Researcher: The target is a four helix bundle protein from Saganbacteria: MQKFDIKDRTLDFAIRLAKLIKKFPKDSAGLVLSRQLIRAGTSVGANMEEADGASTRKDFFNKVSIARKEARETRYWLKVVIGSEILNHASNIEEAKKLIEESTEIIKILSSIIKKK

The starting antibody Fv, numbered sequentially along each chain, is: VH: QVQLQESGPGLVKPSETLSLTCTVSGGSISIGAFYWGWIRQPPGKGLEWIGSIQYSRPPSYNPSLKSRVTISVDTSKNQFSLKMNSMTAADTAVYYCARFLIYRIRFEGLGWIILESYWGQGTLVTVSS VL: QSALTQPPSVSGAPGQRVAISCTGSSANIGAGEAVHWYQQLPRTAPKLLIYGNDDRASGVPDRFSGSQSGTSASLVITGLQPEDEADYFCQSYDSSLNAWVFGTGTKVTVL

Predicted complex (target, then binder):
């Protein structure tokens, strides 16, 4: 069986975000939005790495909670990117929409994990 | 509202290859969080997992079927497919495609959790000469 | 044989309680793998009912509950209603088979 855990999923999410921000315009709006988006988006996976290494149950759930907050923020920034129309080309807009859907599913998974606390 | 629809032949001759396609609408196959699976159910019997695939990842297969099964994705058509070689009468079943939201975390001893599933209506495949 | 065993059938009158067992092994439920439950109405696809041993899927009434102990699990339906007449399957991951496994299925009849 091919194992896929939430760490690998959140890493792939961050990589897709990093590739998307290369398509942002290099004006002030594009630069600010790309920085906000990538900071939040890569923090999801970074906190999941810390959760995997947690020494206590309390620290584990705290890191998962932070990751969920960052995933919600990432989804917000993706909505701003779409609504502000800074992306050109249909393929880039479609990728942003897919990343909104991806972040929504990540939030569901992290919420389910937190519920087991 | 994601919807999944199986398509393919309803009749397959013994020793031949089954090819089924699942068309996904109302959602994208390119979402890494999802597992896209094939499950079968012989008439009047239980369910058997055949295999699944995530976007951009190699498929996973039931080891009992692995030698004759291939699952693939066509993102341009928003579809995923099942190919099963060397069909026999024992392979007669309703074949379902499904989307699963699944996770596993090794910390805390959590097992595999299926959080959501959406299934196609199923298609009967009969293996007969 | 099936890695997860269920009784072939159970029945109850409207309003009553029925319980469905799912008996596994140390390679699946006994190894800590969660149990999932599906409802299958006649001529339809299975629908996820309970996940992670005891969590209800979206839209599932609270008269459905799940539990797990040792190598076994149970689905309980209280306040049985005519629409609950269906086949019910448990599911878990089996580490020795390296595969998802389903229970043998239980037909619930509402009298």
């Amino acid at each position: 069986m091919q194992k896929f855990d939430i760490k690998d999923r959140t890493l792939d999410f961050a990589i897709r975000l990093a590739k998307l921000i290369k398509k942002f315009p290099k004006d002030s709006a594009g630069l600010v939005l790309s920085r906000q988006l990538i900071r939040a988006g890569t923090s999801v996976g970074a906190n999941m790495e810390e959760a995997d290494g947690a020494s206590t149950r309390k620290d584990f759930f705290n890191k998962v909670s932070i990751a969920r907050k960052e995933a919600r923020e990432t989804r917000y920034w993706l909505k701003v990117v779409i609504g502000s129309e800074i992306l050109n080309h249909a393929s880039n807009i479609e990728e942003a929409k897919k990343l909104i859907e991806e972040s929504t599913e990540i939030i569901k998974i992290l919420s389910s994990i937190i519920k087991k606390k | 509202q994601v919807q999944l629809q199986e398509s393919g032949p309803g009749l397959v001759k013994p020793s031949e290859t089954l090819s089924l396609t699942c068309t996904v609408s109302g959602g994208s196959i390119s979402i890494g969080a999802f597992y896209w699976g094939w499950i079968r159910q012989p008439p009047g019997k239980g369910l058997e997992w055949i295999g699944s695939i995530q976007y951009s990842r190699p498929p996973s297969y039931n080891p009992s079927l692995k030698s004759r099964v291939t699952i693939s994705v066509d993102t341009s058509k928003n579809q995923f497919s099942l190919k099963m070689n060397s069909m026999t009468a024992a392979d007669t079943a309703v074949y379902y495609c499904a989307r699963f939201l699944i996770y596993r975390i090794r910390f805390e001893g959590l097992g595999w959790i299926i959080l959501e599933s959406y299934w196609g209506q199923g298609t009967l495949v009969t293996v007969s000469s | 044989q099936s890695a997860l065993t269920q009784p072939p059938s159970v029945s109850g009158a409207p309003g009553q309680r029925v319980a469905i067992s799912c008996t596994g092994s140390s390679a699946n439920i006994g190894a800590g793998e969660a149990v999932h439950w599906y409802q299958q109405l006649p001529r339809t696809a299975p629908k996820l009912l309970i996940y992670g041993n005891d969590d209800r899927a979206s839209g599932v009434p609270d008269r459905f509950s799940g539990s797990q102990s040792g190598t076994s699990a149970s689905l309980v339906i209280t306040g049985l209603q005519p629409e609950d007449e269906a086949d019910y399957f448990c599911q878990s991951y089996d580490s020795s088979l390296n595969a998802w496994v389903f229970g043998t299925g239980t037909k619930v009849t509402v009298l």

Modeller: All structures and binding outcomes here are computed predictions, not measurements.

Researcher: VH Arg57 touches target Phe4 and pairs with its Asp12, VH Arg104 sits near target Lys3, and VL Asp54 pairs with target Lys116. Would VH Arg57Leu/Arg104Tyr with VL Asp54Phe bind weaker than the start, our template, or stronger?

Modeller: Weaker, the prediction says. VH Leu57 and Tyr104 rest against target Phe4 and Lys3, but both salt bridges disappear, which probably outweighs any relief of charge repulsion.

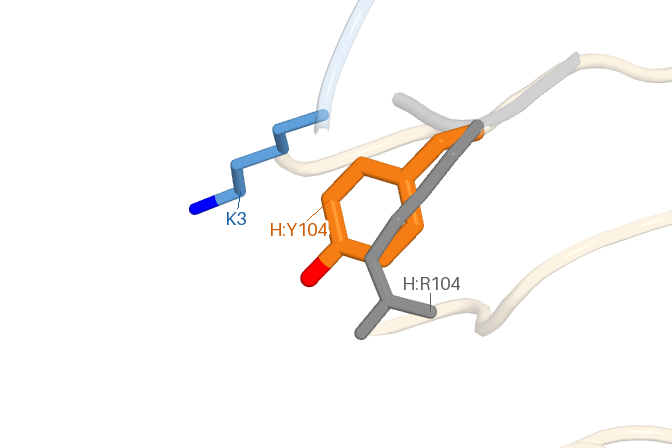
VH Arg104Tyr beside target Lys3, with the old side chain gray, the new orange and the target blue. Each close-up shows one of several predicted models, with close polar atoms joined by dashes; the discussion ignores those that don't recur across predictions.

Researcher: VH Tyr103 contacts target Ile109, Ser112 and Ile113, and VH Trp112 covers the target's N-terminus. Does VH Arg57Leu/Tyr103Leu/Trp112Tyr undermine what the template does well?

Modeller: Yes, severely, as modelled. No reliable binding arrangement emerges, so contacts cannot explain why.

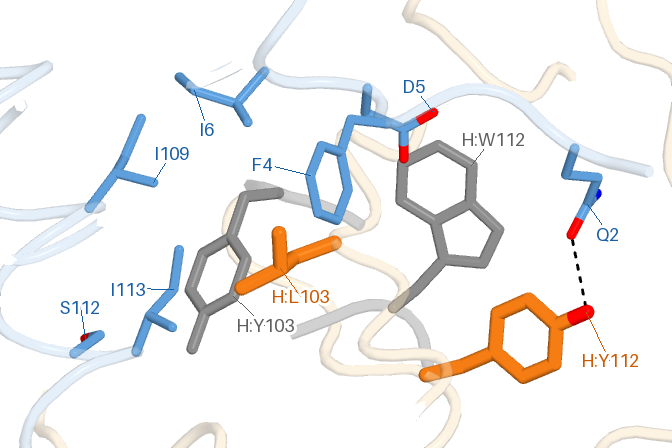
VH Tyr103Leu/Trp112Tyr with target Phe4, Ile109, Ser112 and Ile113.

Researcher: VH Phe34 leans on target Glu105, and VH Gln54 on target Phe4. With VH Phe34Asp/Gln54Lys/Arg57Lys, is binding predicted to drop?

Modeller: Yes, sharply. VH Asp34 pairs with target Arg9 but sits near the target's like-charged Glu105, and VH Lys57 has no steady partner. The binder shifts, perhaps because of the rearranged charges.

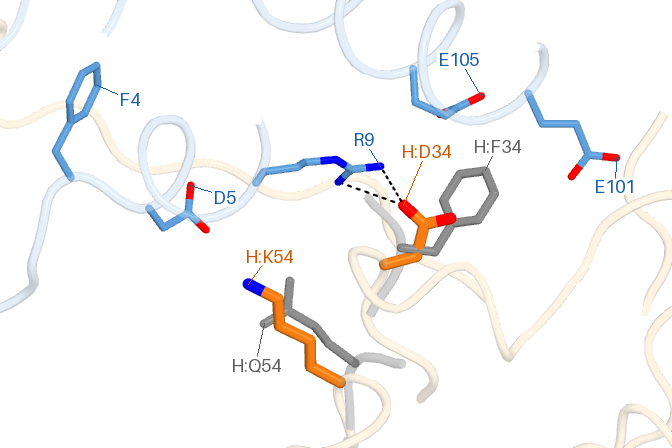
VH Phe34Asp/Gln54Lys with target Asp5, Arg9 and Glu105.

Researcher: VH Glu116 pairs with target Lys108, and VL Tyr93 touches target Met1. Does VH Arg57Tyr/Glu116Asp with VL Tyr93Leu bind less well?

Modeller: Yes, it is predicted to. VH Tyr57 meets target Lys3, but the target's Met1 contact and its Asp12 and Lys108 salt bridges go. Aspartate may be too short to replace glutamate.

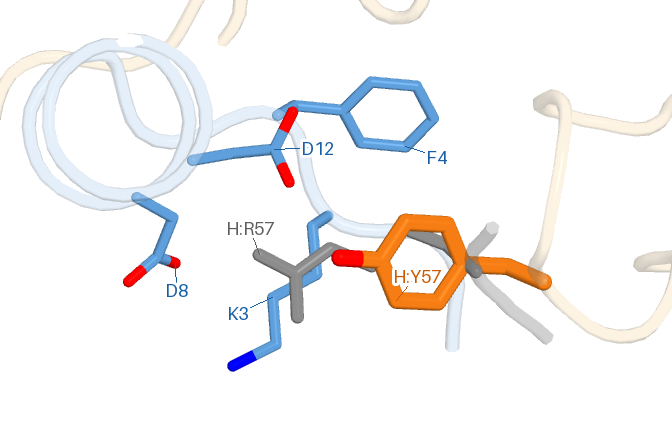
VH Arg57Tyr with target Lys3, Phe4 and Asp12.

Researcher: VH Ile31 lies against target Lys98, Glu101 and Glu102, and VH Phe107 against target Thr56, Arg57 and Phe60. Does binding get worse or better with VH Ile31Thr/Tyr103Lys/Phe107Leu?

Modeller: Far worse, by prediction, and the binder cannot be placed reliably. Altering three packing side chains may remove too much nonpolar surface.

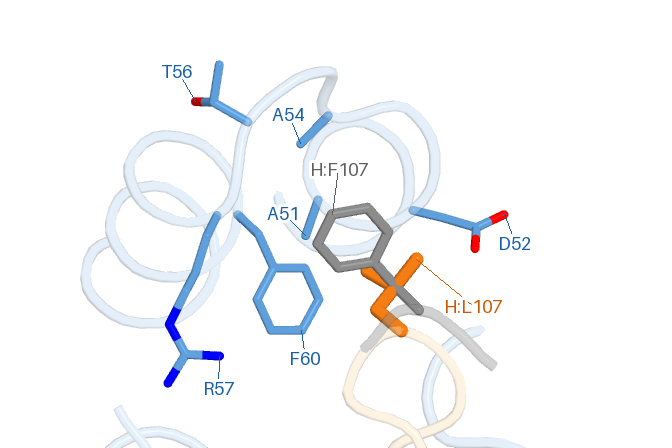
VH Phe107Leu overlaid on the earlier pose, with target Thr56, Arg57 and Phe60.

Researcher: The backbone of VH Ile102 hydrogen-bonds to target Arg9. Would VH Arg57Ile/Ile102Asp/Glu116Gln bind weaker or stronger?

Modeller: Much weaker, as computed. The binder moves, and none of the new residues holds a steady contact. Losing that hydrogen bond and the salt bridges probably contributes.

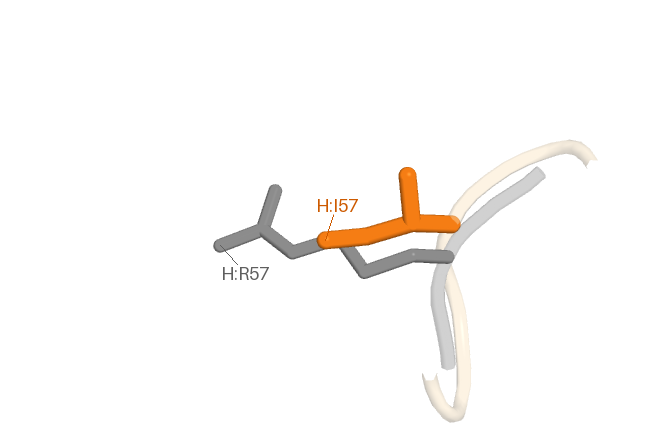
VH Arg57Ile, with the old binder overlaid on the new pose.

Researcher: VH Arg99 only grazes target Glu101. Does VH Phe34Leu/Arg99Leu with VL Tyr93Arg undermine the template?

Modeller: Yes, predicted binding falls steeply. There is no trustworthy structure to show which mutation is responsible.

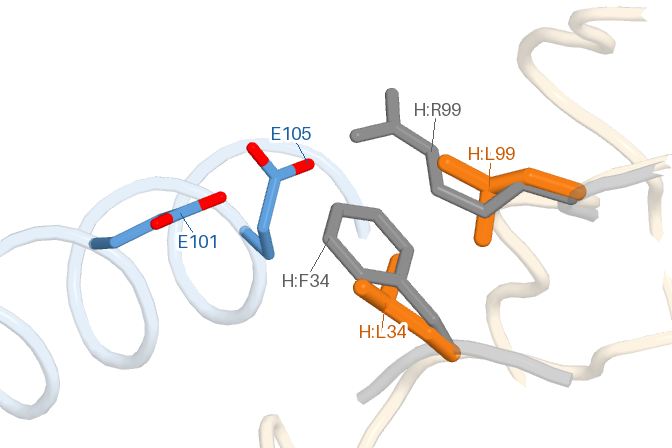
VH Phe34Leu/Arg99Leu overlaid on the earlier pose, with target Glu101 and Glu105.

Researcher: VH Tyr55 brushes target Arg16, while VH Pro59 has no lasting contact. Assume VH Tyr55Trp/Pro59Tyr/Glu116Gln is introduced. Is binding predicted to drop?

Modeller: Yes, greatly, and the complex is too uncertain to read. Glutamine cannot form a salt bridge with target Lys108, though the added bulk elsewhere could also matter.

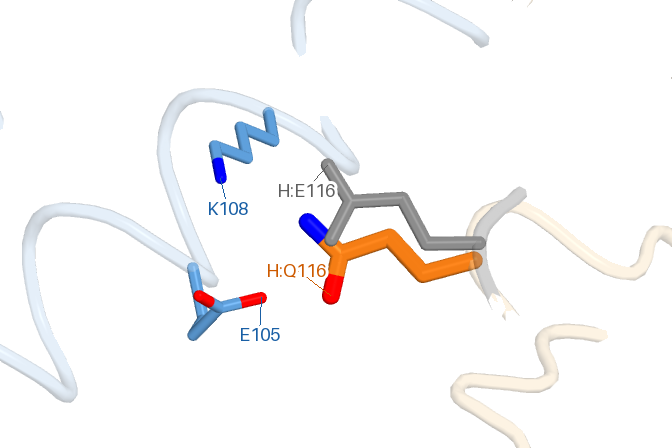
VH Glu116Gln with target Glu105 and Lys108.

Researcher: VH Gly32 bonds through its backbone to target Glu102. Does VH Gly32Arg/Arg104Gly/Trp112Leu bind less well than the template?

Modeller: No, it is predicted to bind better, and becomes the template. VH Arg32 keeps that bond, pairs with target Asp12 and lies against target Arg16 despite their like charges. VH Gly104 bonds backbone to backbone with target Phe4 and Ile6, while VH Leu112 still touches target Phe4. The added bonds and reduced repulsion near target Lys3 plausibly help, though their contributions cannot be separated.

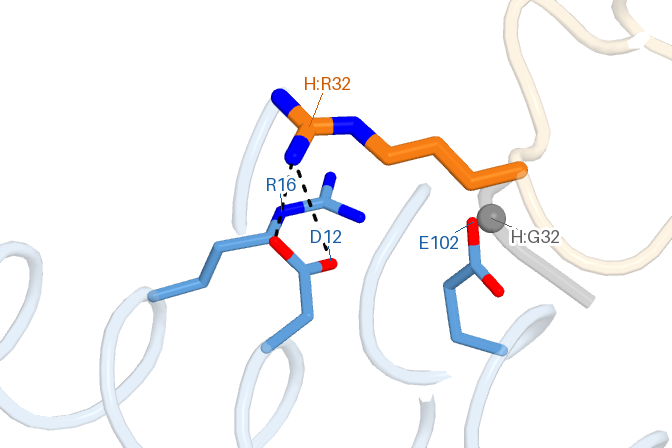
VH Gly32Arg with target Asp12, Arg16 and Glu102.

Researcher: VH Ile105 nestles against target Ile6, Phe60 and Ile113, and VH Leu115 against target Lys108, Ile109 and Ser112. Is binding worse or better with VH Arg32Pro/Ile105Val/Leu115Glu?

Modeller: Much worse, in the prediction. VH Pro32 touches only target Glu102, VH Val105 only target Ile113, and VH Glu115 trades packing for a hydrogen bond to target Ser112. Proline offers neither a charge nor a backbone NH, which may compound the lost packing.

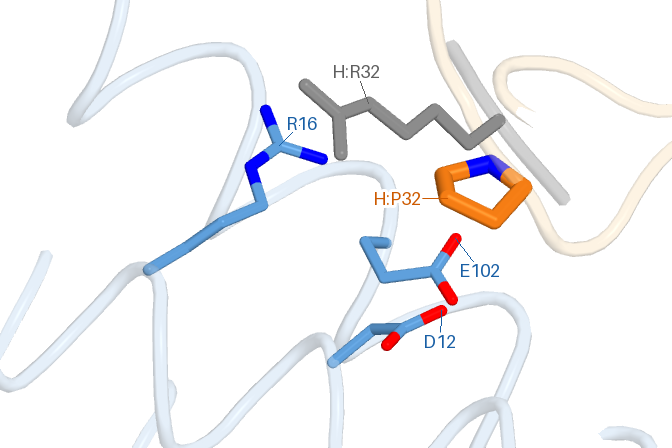
VH Arg32Pro with target Asp12, Arg16 and Glu102.

Researcher: VH Arg106 now skims target Asp52, while VH Ser56 and VL Glu33 lack steady contacts. Would VH Ser56Gly/Arg106His with VL Glu33Tyr bind weaker or stronger?

Modeller: Stronger, as modelled, so this becomes the template. Of the new residues, only VH His106 even grazes the target, at its Asp5 and Asp52. The benefit may be indirect: VH Tyr35 gains contacts with target Gln2 and Arg9, and VH Ser52 bonds to target Gln2.

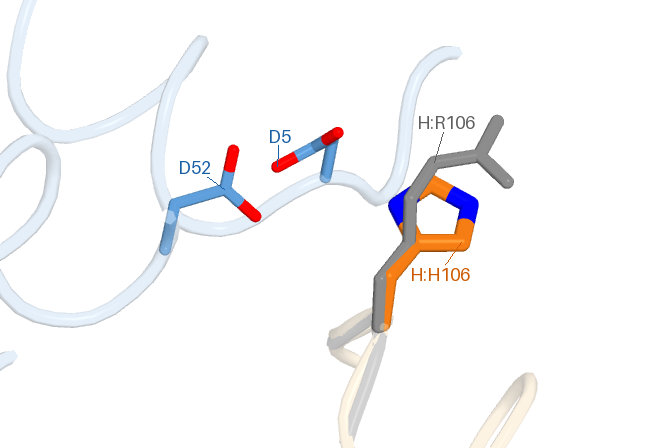
VH Arg106His with target Asp5 and Asp52.

Researcher: VH Tyr35 also touches target Phe4 and hydrogen-bonds to the target's Arg9 and Lys3 backbone. Does VH Phe34Asn/Tyr35Leu/Ser52Asp undermine the template?

Modeller: Yes, the predicted loss is large. VH Leu35 keeps only target Phe4, VH Asn34 hardly reaches target Glu105, and VH Asp52 disengages. The missing aromatic surfaces and hydrogen bonds are likely causes.

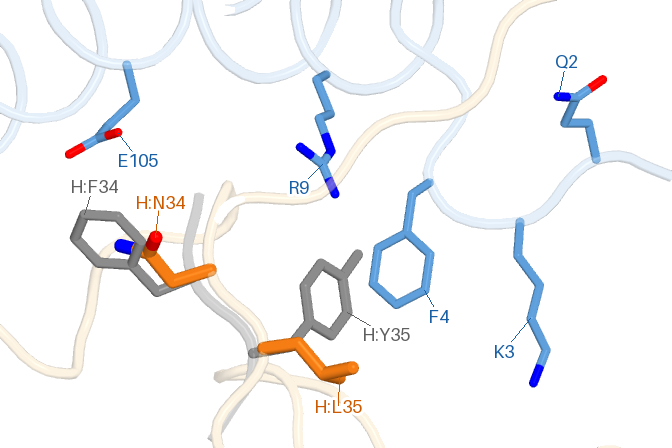
VH Phe34Asn/Tyr35Leu with target Gln2, Phe4, Arg9 and Glu105.

Researcher: VH Ser60 touches target Gln2, VH Phe107 now spans target Arg57, Phe60 and Phe61, and VL Tyr51 bonds to target Lys115. Given VH Ser60Thr/Phe107Met with VL Tyr51Ser, is binding predicted to drop?

Modeller: Yes. VH Thr60 adds a hydrogen bond to target Gln2, but VH Met107 retains only target Phe60, and VL Ser51 loses contact. Methionine probably covers this aromatic patch less well than a ring.

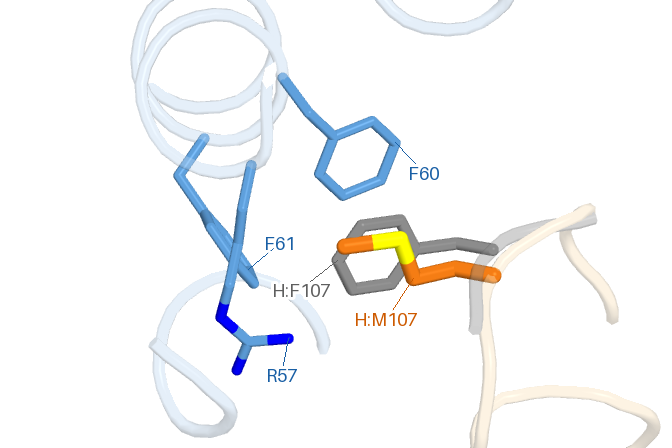
VH Phe107Met with target Arg57, Phe60 and Phe61.

Researcher: VH Ser28 brushes target Glu101, and VH Leu101 rests on target Lys108 and Ile109. Does VH Ser28Ala/Leu101Pro/Tyr103Ser bind less well?

Modeller: Yes, far less well by prediction, with no dependable placement. Proline may distort the loop, and serine lacks tyrosine's broad packing surface.

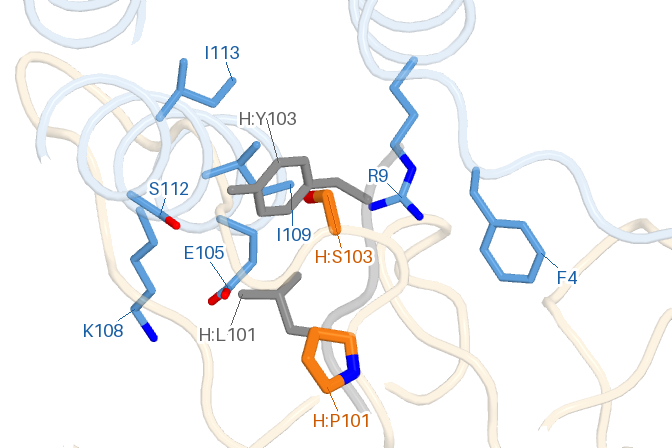
VH Leu101Pro/Tyr103Ser overlaid on the earlier pose, with target Lys108, Ile109, Ser112 and Ile113.

Researcher: VH Leu110 touches target Lys116, and VH Gly111 has no steady partner. Does binding get worse or better with VH Ile105Val/Leu110Trp/Gly111Arg?

Modeller: Better, as computed, and these mutations are kept. VH Val105 holds target Ile6 and Ile113, VH Trp110 lies against target Gln2 and Asp5, and VH Arg111 makes no stable contact. The large ring may compensate for other contacts lost at target Gln2, but no variant isolates it.

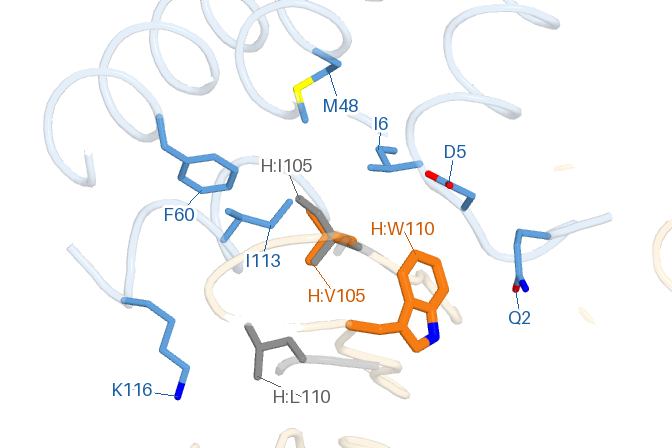
VH Ile105Val/Leu110Trp with target Gln2, Asp5, Ile6 and Ile113.

Researcher: Which design is best overall?

Modeller: This last one, predicted to bind far better than the start. It carries VH Gly32Arg/Ser56Gly/Arg104Gly/Ile105Val/Arg106His/Leu110Trp/Gly111Arg/Trp112Leu and VL Glu33Tyr: VH: QVQLQESGPGLVKPSETLSLTCTVSGGSISIRAFYWGWIRQPPGKGLEWIGSIQYGRPPSYNPSLKSRVTISVDTSKNQFSLKMNSMTAADTAVYYCARFLIYGVHFEGWRLIILESYWGQGTLVTVSS VL: QSALTQPPSVSGAPGQRVAISCTGSSANIGAGYAVHWYQQLPRTAPKLLIYGNDDRASGVPDRFSGSQSGTSASLVITGLQPEDEADYFCQSYDSSLNAWVFGTGTKVTVL

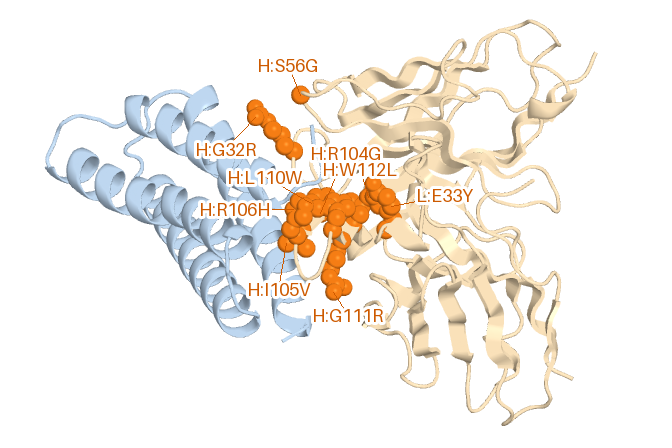
The final complex, with the target pale blue, the binder pale orange and side chains that differ from the start as orange spheres.

Researcher: What does this target want from a binder?

Modeller: The predictions favor nonpolar and aromatic coverage of its helices: VH Leu101, Tyr103, Val105 and Leu115 around target Ile109 and Ile113, VH Phe107 on target Phe60 and Phe61, and VH Ile31 and Phe34 along the stretch from target Lys98 to Glu105. Near the target's N-terminus, they favor VH Gly104 for backbone pairing, with rings at VH 35 and 110.

They also favor matched charges: VH Arg32 with target Asp12, VH Glu108 with target Arg57, VH Glu116 with target Lys108, and VL Asp54 and Asp55 with target Lys116.

They disfavor variants that remove the rings at VH 34, 35, 103 or 107, shorten or neutralize VH Glu116, or put proline at VH 32 or 101. Because the mutations come in groups, each single-position preference remains an inference.